Residue replacements in a minibinder for an ArpU family regulator

The target is an ArpU family phage packaging/lysis transcriptional regulator from Ligilactobacillus, possibly a single domain of it.

Target sequence: MNDKEKEIIKQVKRFFYKDYPKYKQLSVFADLSSVNFDGVKSSSNINHQEQRMVKAIEAKNIVEMVNTIIDNICDSRYKTILKKCYLQNVPKWQVENELMYSHSTFYKLQNEALLLFAELFNKIIEVTI

Starting binder sequence: EIRISIKGAIHALKLVTKPSKKDEKKARKLLKKAAKDGSKKTRKKVKKKIEKLLKGSTKNPKDVKPVLNFGLSNKGFIDKDKDKDDN

Predicted starting complex, target first:
């Protein structure tokens, strides 16, 4: 595995460890807040709650897009590793045991799955500052 | 800020629906219209047209909504398109 591929894997892991959990957490508020948004609790909080709802909906869309990319991966081994390890946060040792993979096989398939996700993600999504 | 280009949106639609080349070109034209106009009204109209266009897809037609929601709920599509000018 070359240095370019190692860097790509590092960036994908960073996205799943730092960015995706934040989007996932924020996305939960989109469902709960929309149900409870009818009441005005205080006038000083109305604009903040509306902006929080907009951000929560945006986070929900990102989470759904990531799930859609992964669900449409044809190779079931890559799909399962990505879902269990990075969306569901199942410990890697447990996923290895559930799938009956050796550590070396799991490591190889995990790296291949992360590179595939990066390929699909980069073709679909651009990050702008 | 995470955004999606017209090329990216088409790639995502191809991933989830496997559209015909004819339908792919129609979807690309509609996405270019939404990127050029940018108004919320045009984005909603384009979303409905693309959903209708791809409704008959045999793969995963239900996954079209997340692709369009992501692209059309952000600050619009990135205007740079790597395809040639005839799109």
């Amino acid at each position: 595995m070359n240095d370019k591929e190692k860097e790509i894997i590092k960036q994908v892991k960073r996205f799943f460890y730092k960015d995706y959990p934040k989007y996932k957490q924020l996305s939960v508020f989109a469902d709960l807040s929309s149900v409870n948004f009818d009441g005005v609790k205080s006038s000083s909080n109305i604009n903040h709650q509306e902006q929080r709802m907009v951000k929560a909906i945006e986070a929900k869309n990102i989470v759904e897009m990531v799930n859609t990319i992964i669900d449409n991966i044809c190779d079931s081994r890559y799909k399962t590793i990505l879902k269990k390890c990075y969306l569901q946060n199942v410990p890697k040792w447990q996923v290895e045991n559930e799938l009956m993979y050796s550590h070396s096989t799991f490591y190889k398939l995990q790296n291949e799955a992360l590179l595939l996700f990066a390929e699909l993600f980069n073709k679909i999504i651009e990050v702008t500052i | 800020e995470i955004r999606i280009s017209i090329k990216g949106a088409i790639h995502a639609l191809k991933l989830v629906t496997k559209p015909s080349k004819k339908d792919e070109k129609k979807a690309r034209k509609l996405l270019k219209k939404a990127a050029k106009d940018g108004s919320k009204k045009t984005r909603k109209k384009v979303k409905k047209k693309i959903e209708k266009l791809l409704k008959g897809s045999t793969k995963n037609p239900k996954d079209v909504k997340p692709v369009l929601n992501f692209g059309l709920s952000n600050k619009g599509f990135i205007d740079k398109d790597k395809d040639k000018d005839d799109n």

Every structure and effect described here comes from computer prediction, and none has been confirmed by experiment.

Problem. The starting binder is the first incumbent, the best design so far. Its strand residue Glu1 forms a backbone hydrogen bond with target Thr128, and Gly8, in its first helix, grazes target Lys123 and Ile124. How does the mutant E1H/G8V compare?

Solution. Predicted affinity is lower, so the incumbent stays. The mutant cannot be placed reliably on the target. Valine may crowd a spot where glycine fits, but the two replacements cannot be judged separately.

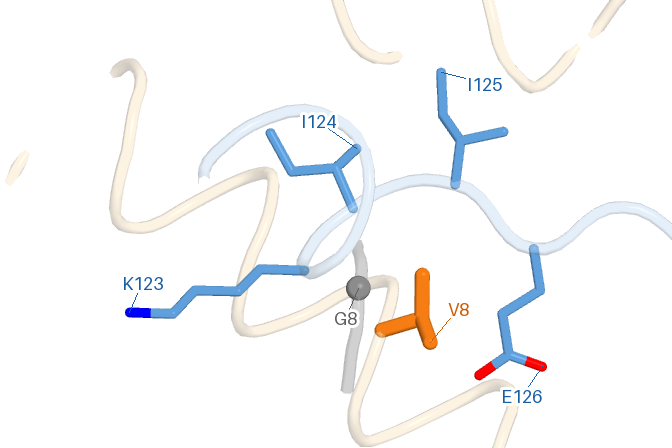
G8V laid onto the incumbent's pose, with the old residue gray, the new side chain orange, and target Lys123, Ile124, Ile125 and Glu126 blue. Here and below, any dashes link polar atoms that lie close in one sampled model; some don't hold up in repeat predictions, and the text doesn't count them.

Problem. Binder Asp63, in the fourth helix, rests against target Thr68 and hydrogen-bonds to target Asn72. What does D63E do?

Solution. It reduces predicted binding and is dropped. The modelled complex is too uncertain to show new contacts. Glutamate keeps the charge but is one carbon longer, so it may overshoot the position that suits Asn72.

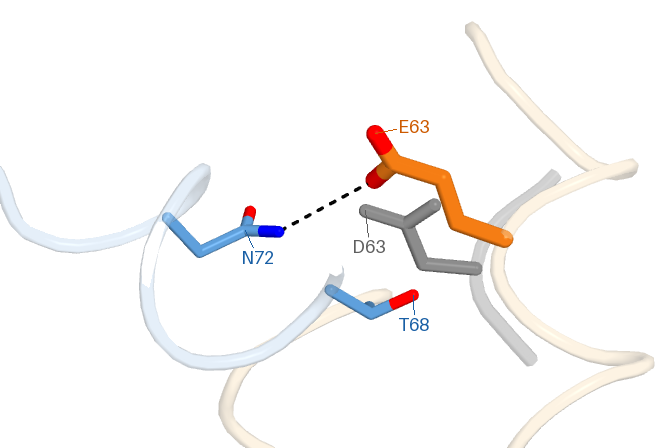
D63E with target Thr68 and Asn72.

Problem. Ile2, in the binder's first strand, lies against target Tyr23 and Ile125. What follows from I2M?

Solution. Predicted affinity is much higher, and this mutant becomes the incumbent. Met2 keeps both partners and also reaches target Phe15, Ile62 and Phe121. Its longer, flexible, unbranched side chain probably fills a hydrophobic pocket that isoleucine only partly enters.

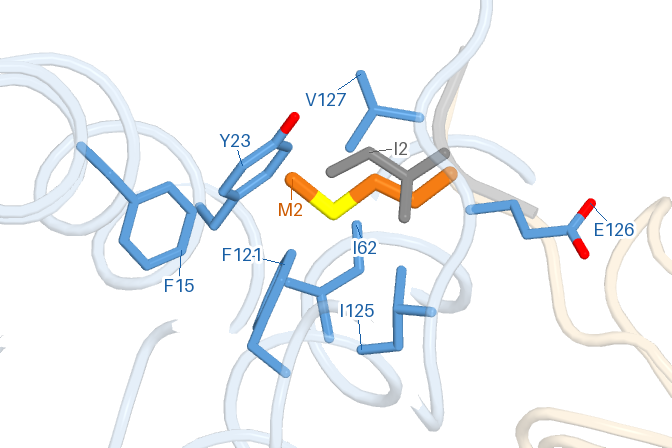
I2M with target Phe15, Tyr23, Ile62, Phe121, Ile125, Glu126 and Val127.

Problem. Binder Gly8 makes only glancing contact with target Lys123 and Ile124. How does G8D fare?

Solution. Predicted binding is sharply reduced, and Gly8 stays. No dependable bound arrangement emerges. The likely explanation is that the helix passes too close to the target to admit a side chain, and burying a charge there would add to the cost.

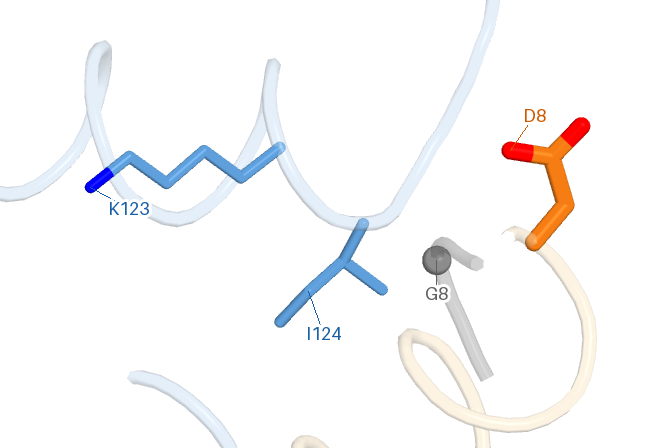
G8D laid onto the incumbent's pose, with target Lys123 and Ile124.

Problem. Lys40, in the binder's third helix, has no lasting contact with the target. What is the effect of K40L?

Solution. Predicted binding is improved, and Leu40 joins Met2 in the incumbent. Leucine makes no consistent target contact either, so the interface does not explain the gain. An effect on the binder's own fold is possible.

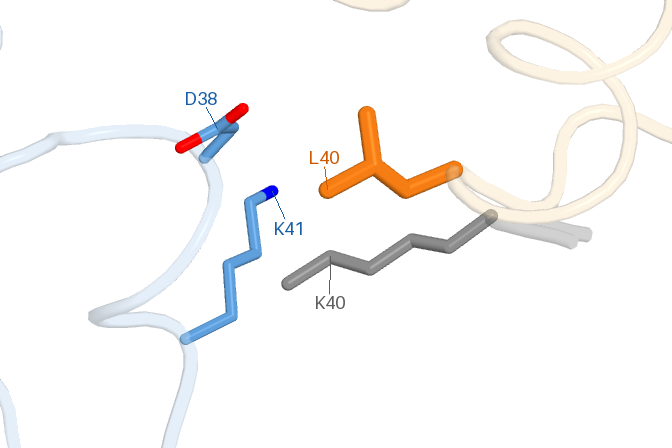
K40L with target Asp38 and Lys41.

Problem. Binder Glu1 pairs through its backbone with target Thr128, while the binder's loop residue Gly76 has no regular target partner. What happens with E1S/G76A?

Solution. The incumbent stands, because predicted affinity is much lower. Ser1 retains the backbone bond and Ala76 gains no partner, but binder Lys80 loses contact with target Glu126. Alanine may restrict the loop leading to Lys80, although the serine could also be responsible.

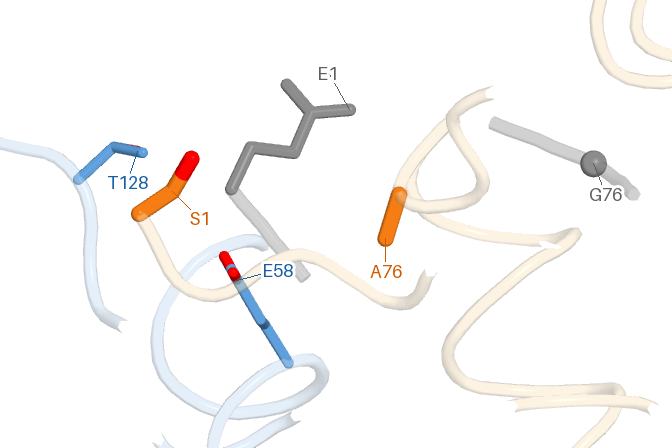
E1S/G76A with target Glu58 and Thr128.

Problem. Ile78, in that same binder loop, brushes target Glu126. Does I78V change anything?

Solution. Predicted binding is reduced, so isoleucine is retained. Valine, one carbon smaller, no longer keeps even that light contact. Isoleucine's extra bulk may help settle the loop beside the target strand.

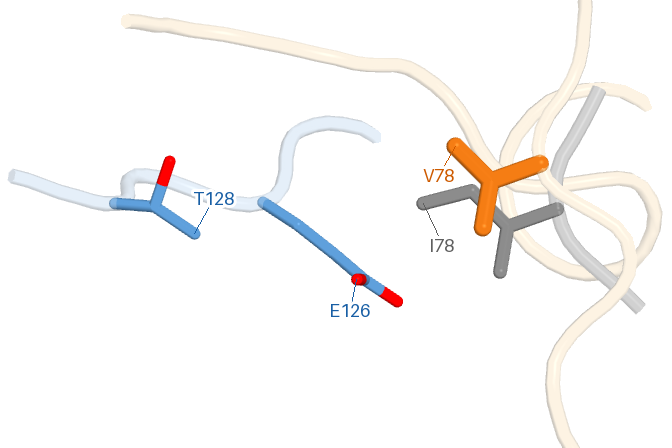
I78V with target Glu126 and Thr128.

Problem. Asn69, in the binder's fourth helix, lightly meets target Asn61. How does the mutant N69F compare?

Solution. Its predicted affinity is far lower, and it is set aside. Where it would sit on the target is unclear. A large aromatic ring may fit poorly at this polar edge of the interface.

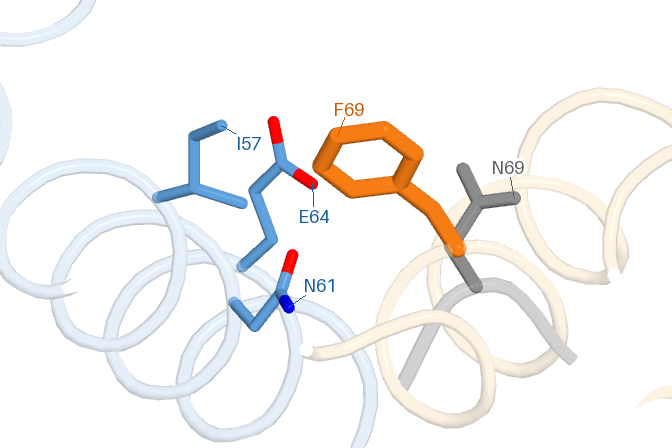
N69F with target Ile57, Asn61 and Glu64.

Problem. Ser5, in the loop after the binder's first strand, skims target Ile124 and Glu126. What does S5N do?

Solution. The mutant has lower predicted affinity and is discarded. Asn5 skims the same residues, so the contacts offer no explanation. Serine may simply suit the turn into the helix better.

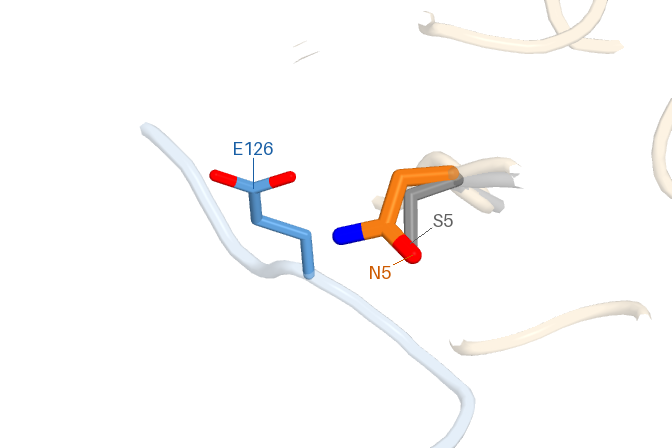
S5N with target Glu126.

Problem. Phe70, in the binder's fourth helix, nestles among target Asn61, Ile62, Met65 and Ile125. What is the result of F70Y?

Solution. Predicted binding is reduced, and Phe70 stays. Tyr70 has the same neighbours. The site is largely hydrophobic, so the added hydroxyl probably gives up water without finding a hydrogen-bond partner.

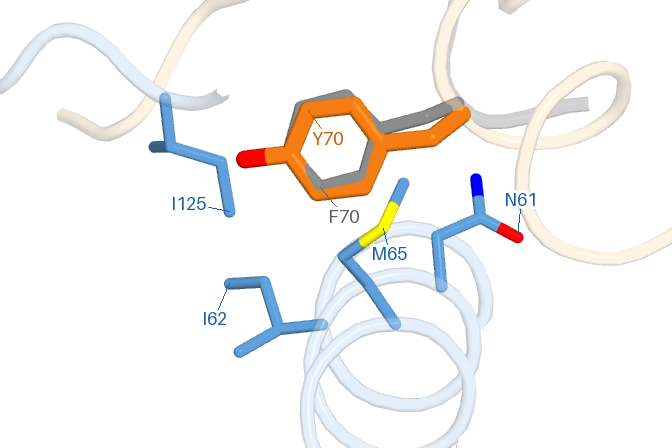
F70Y with target Asn61, Ile62, Met65 and Ile125.

Problem. His11, in the binder's first helix, leans on target Lys123. Pro66, in its fourth helix, only grazes target Glu64, Met65 and Thr68. How does H11N/P66V fare?

Solution. Predicted affinity is higher, and both replacements enter the incumbent. Asn11 hydrogen-bonds to the backbone of Lys123, while Val66 sits more firmly against Glu64 and Met65. A well-placed amide and closer nonpolar contact could each help, but neither replacement is tested alone.

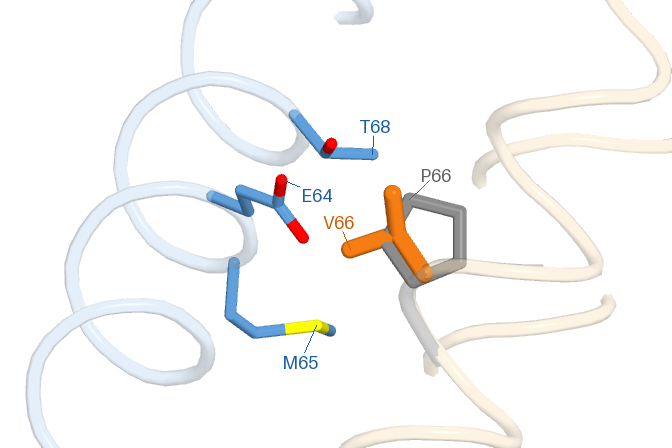
P66V with target Glu64, Met65 and Thr68.

Problem. Binder Arg3 forms a backbone hydrogen bond with target Glu126, and binder Ala12, in the first helix, touches target Ile124. What follows from R3K/A12I?

Solution. Predicted binding is greatly reduced, and neither replacement is kept. Lys3 and Ile12 preserve those contacts, yet binder Glu1 loses its hydrogen bonds to target Thr128, and binder Asn11 loses its bond to target Lys123. The bulkier isoleucine may wedge the helix away, though a role for the lysine cannot be excluded.

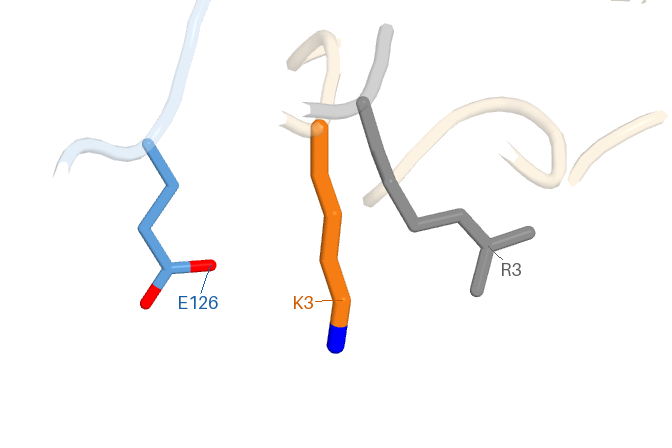
R3K with target Glu126.

Problem. The binder's loop residue Lys59 makes no persistent contact with the target. What does the charge reversal K59D do?

Solution. Predicted binding is essentially unchanged, and the incumbent keeps Lys59. Asp59 also stays clear of the target, which probably explains why the charge matters so little. Elsewhere, binder Asn11 settles against target Lys123 without evident benefit.

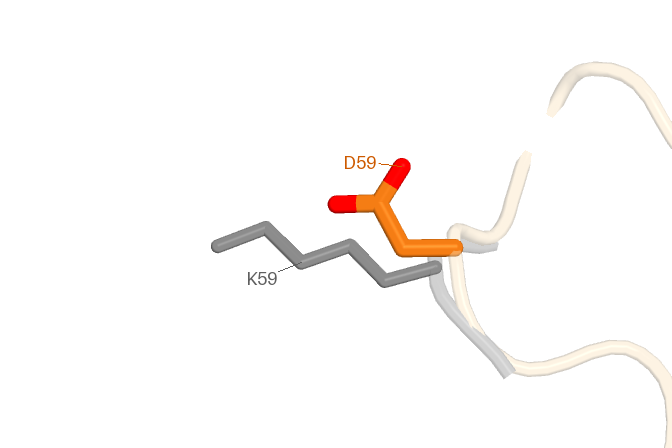
K59D, with no target residue near enough to be drawn.

Problem. In the binder loop after the fourth helix, Phe77 has no stable target contact and Ile78 brushes target Glu126. What happens with F77K/I78Q?

Solution. Predicted affinity is much lower, so the loop stays as it is. The mutant's position on the target is unresolved. Making both hydrophobic residues polar may remove packing that organizes the loop, but their separate shares are unknown.

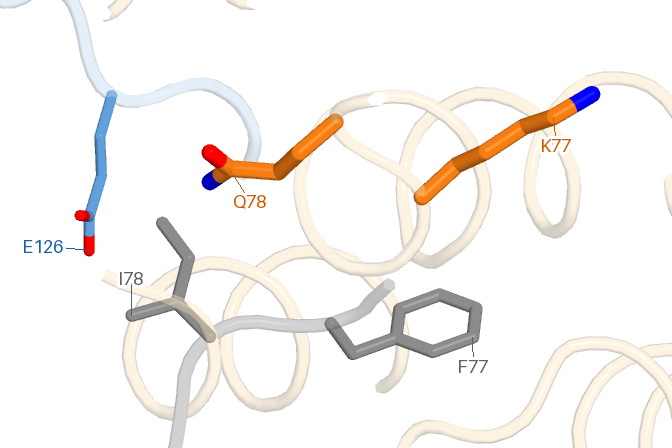
F77K/I78Q laid onto the incumbent's pose, with target Glu126.

Problem. Binder Phe70 contacts target Asn61, Ile62, Met65 and Ile125, and binder Ile78 lightly meets target Glu126. How does F70L/I78Q compare?

Solution. The incumbent holds, as predicted binding is reduced. Leu70 no longer reaches Ile125, and Gln78 has no regular partner. New contacts from binder Asn11 to target Lys123 and from binder Ala12 to target Met65 do not make up the difference. Leucine may underfill the site, but the glutamine could also account for the loss.

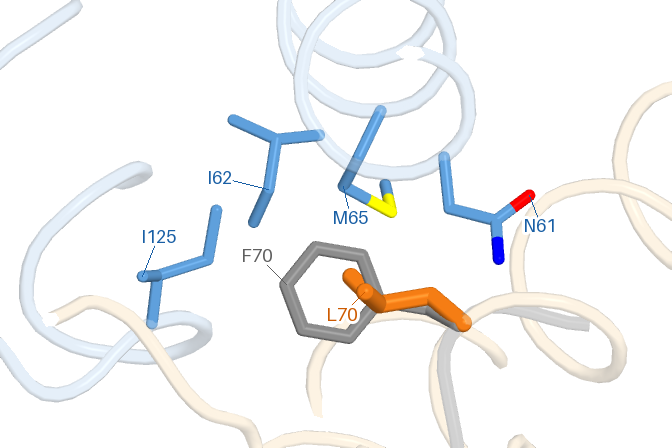
F70L with target Asn61, Ile62, Met65 and Ile125.

Problem. Binder Gly8 lies just within reach of target Lys123 and Ile124. What is the effect of G8S?

Solution. Predicted affinity is far lower, and glycine is retained. Ser8 hydrogen-bonds to the backbone of Ile124, but the binder shifts: its Glu1 loses the bonds to target Thr128, and its Met2 leaves target Phe15. Together with the valine and aspartate mutants, this suggests that even a small side chain here disturbs the fit.

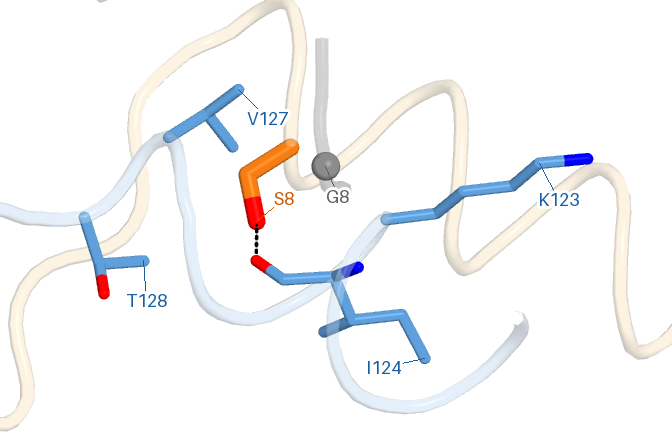
G8S with target Lys123, Ile124, Val127 and Thr128.

The best design overall is I2M/H11N/K40L/P66V, with much higher predicted affinity than the starting binder and a confidently modelled interface.

Final binder sequence: EMRISIKGAINALKLVTKPSKKDEKKARKLLKKAAKDGSLKTRKKVKKKIEKLLKGSTKNPKDVKVVLNFGLSNKGFIDKDKDKDDN

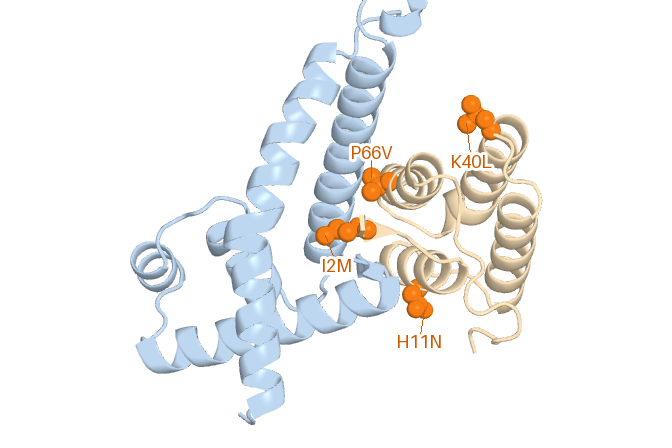
The whole final complex, with the target pale blue, the binder pale orange, and side chains that differ from the start as orange spheres.

The predictions favor a binder that pairs with the target's terminal strand and fills the hydrophobic surface beside it. Binder Glu1 and Arg3 supply backbone hydrogen bonds to target Thr128 and Glu126. Between them, binder position 2 does best with a long, flexible, nonpolar side chain: methionine reaches target Phe15, Tyr23, Ile62, Phe121, Ile125 and Val127. Binder position 70 favors phenylalanine against target Asn61, Ile62, Met65 and Ile125, with binder Val66 and Val67 also covering Met65.

Near target Lys123 and Ile124, the predictions favor a close approach, with glycine at binder position 8 and probably a small residue at 12. Binder Ile4 also touches Ile124, and binder Asn11, adopted together with Val66, bonds to the Lys123 backbone. At target Asn72, the short acid Asp63 is preferred, with binder Leu15 and Val16 alongside. Binder Ser73 hydrogen-bonds to target Asn61, and binder Lys80 forms a salt bridge with target Glu126. Binder Ser5, Ile78 and Leu40 are also favored, though they make little or no target contact.

The predictions argue against a side chain at binder position 8, a longer acid at 63, a bulky ring at 69 and a hydroxyl on the ring at 70. They also counsel caution in altering binder residues 76 to 78, and against gaining a local hydrogen bond at the expense of the strand pairing and the methionine's fit.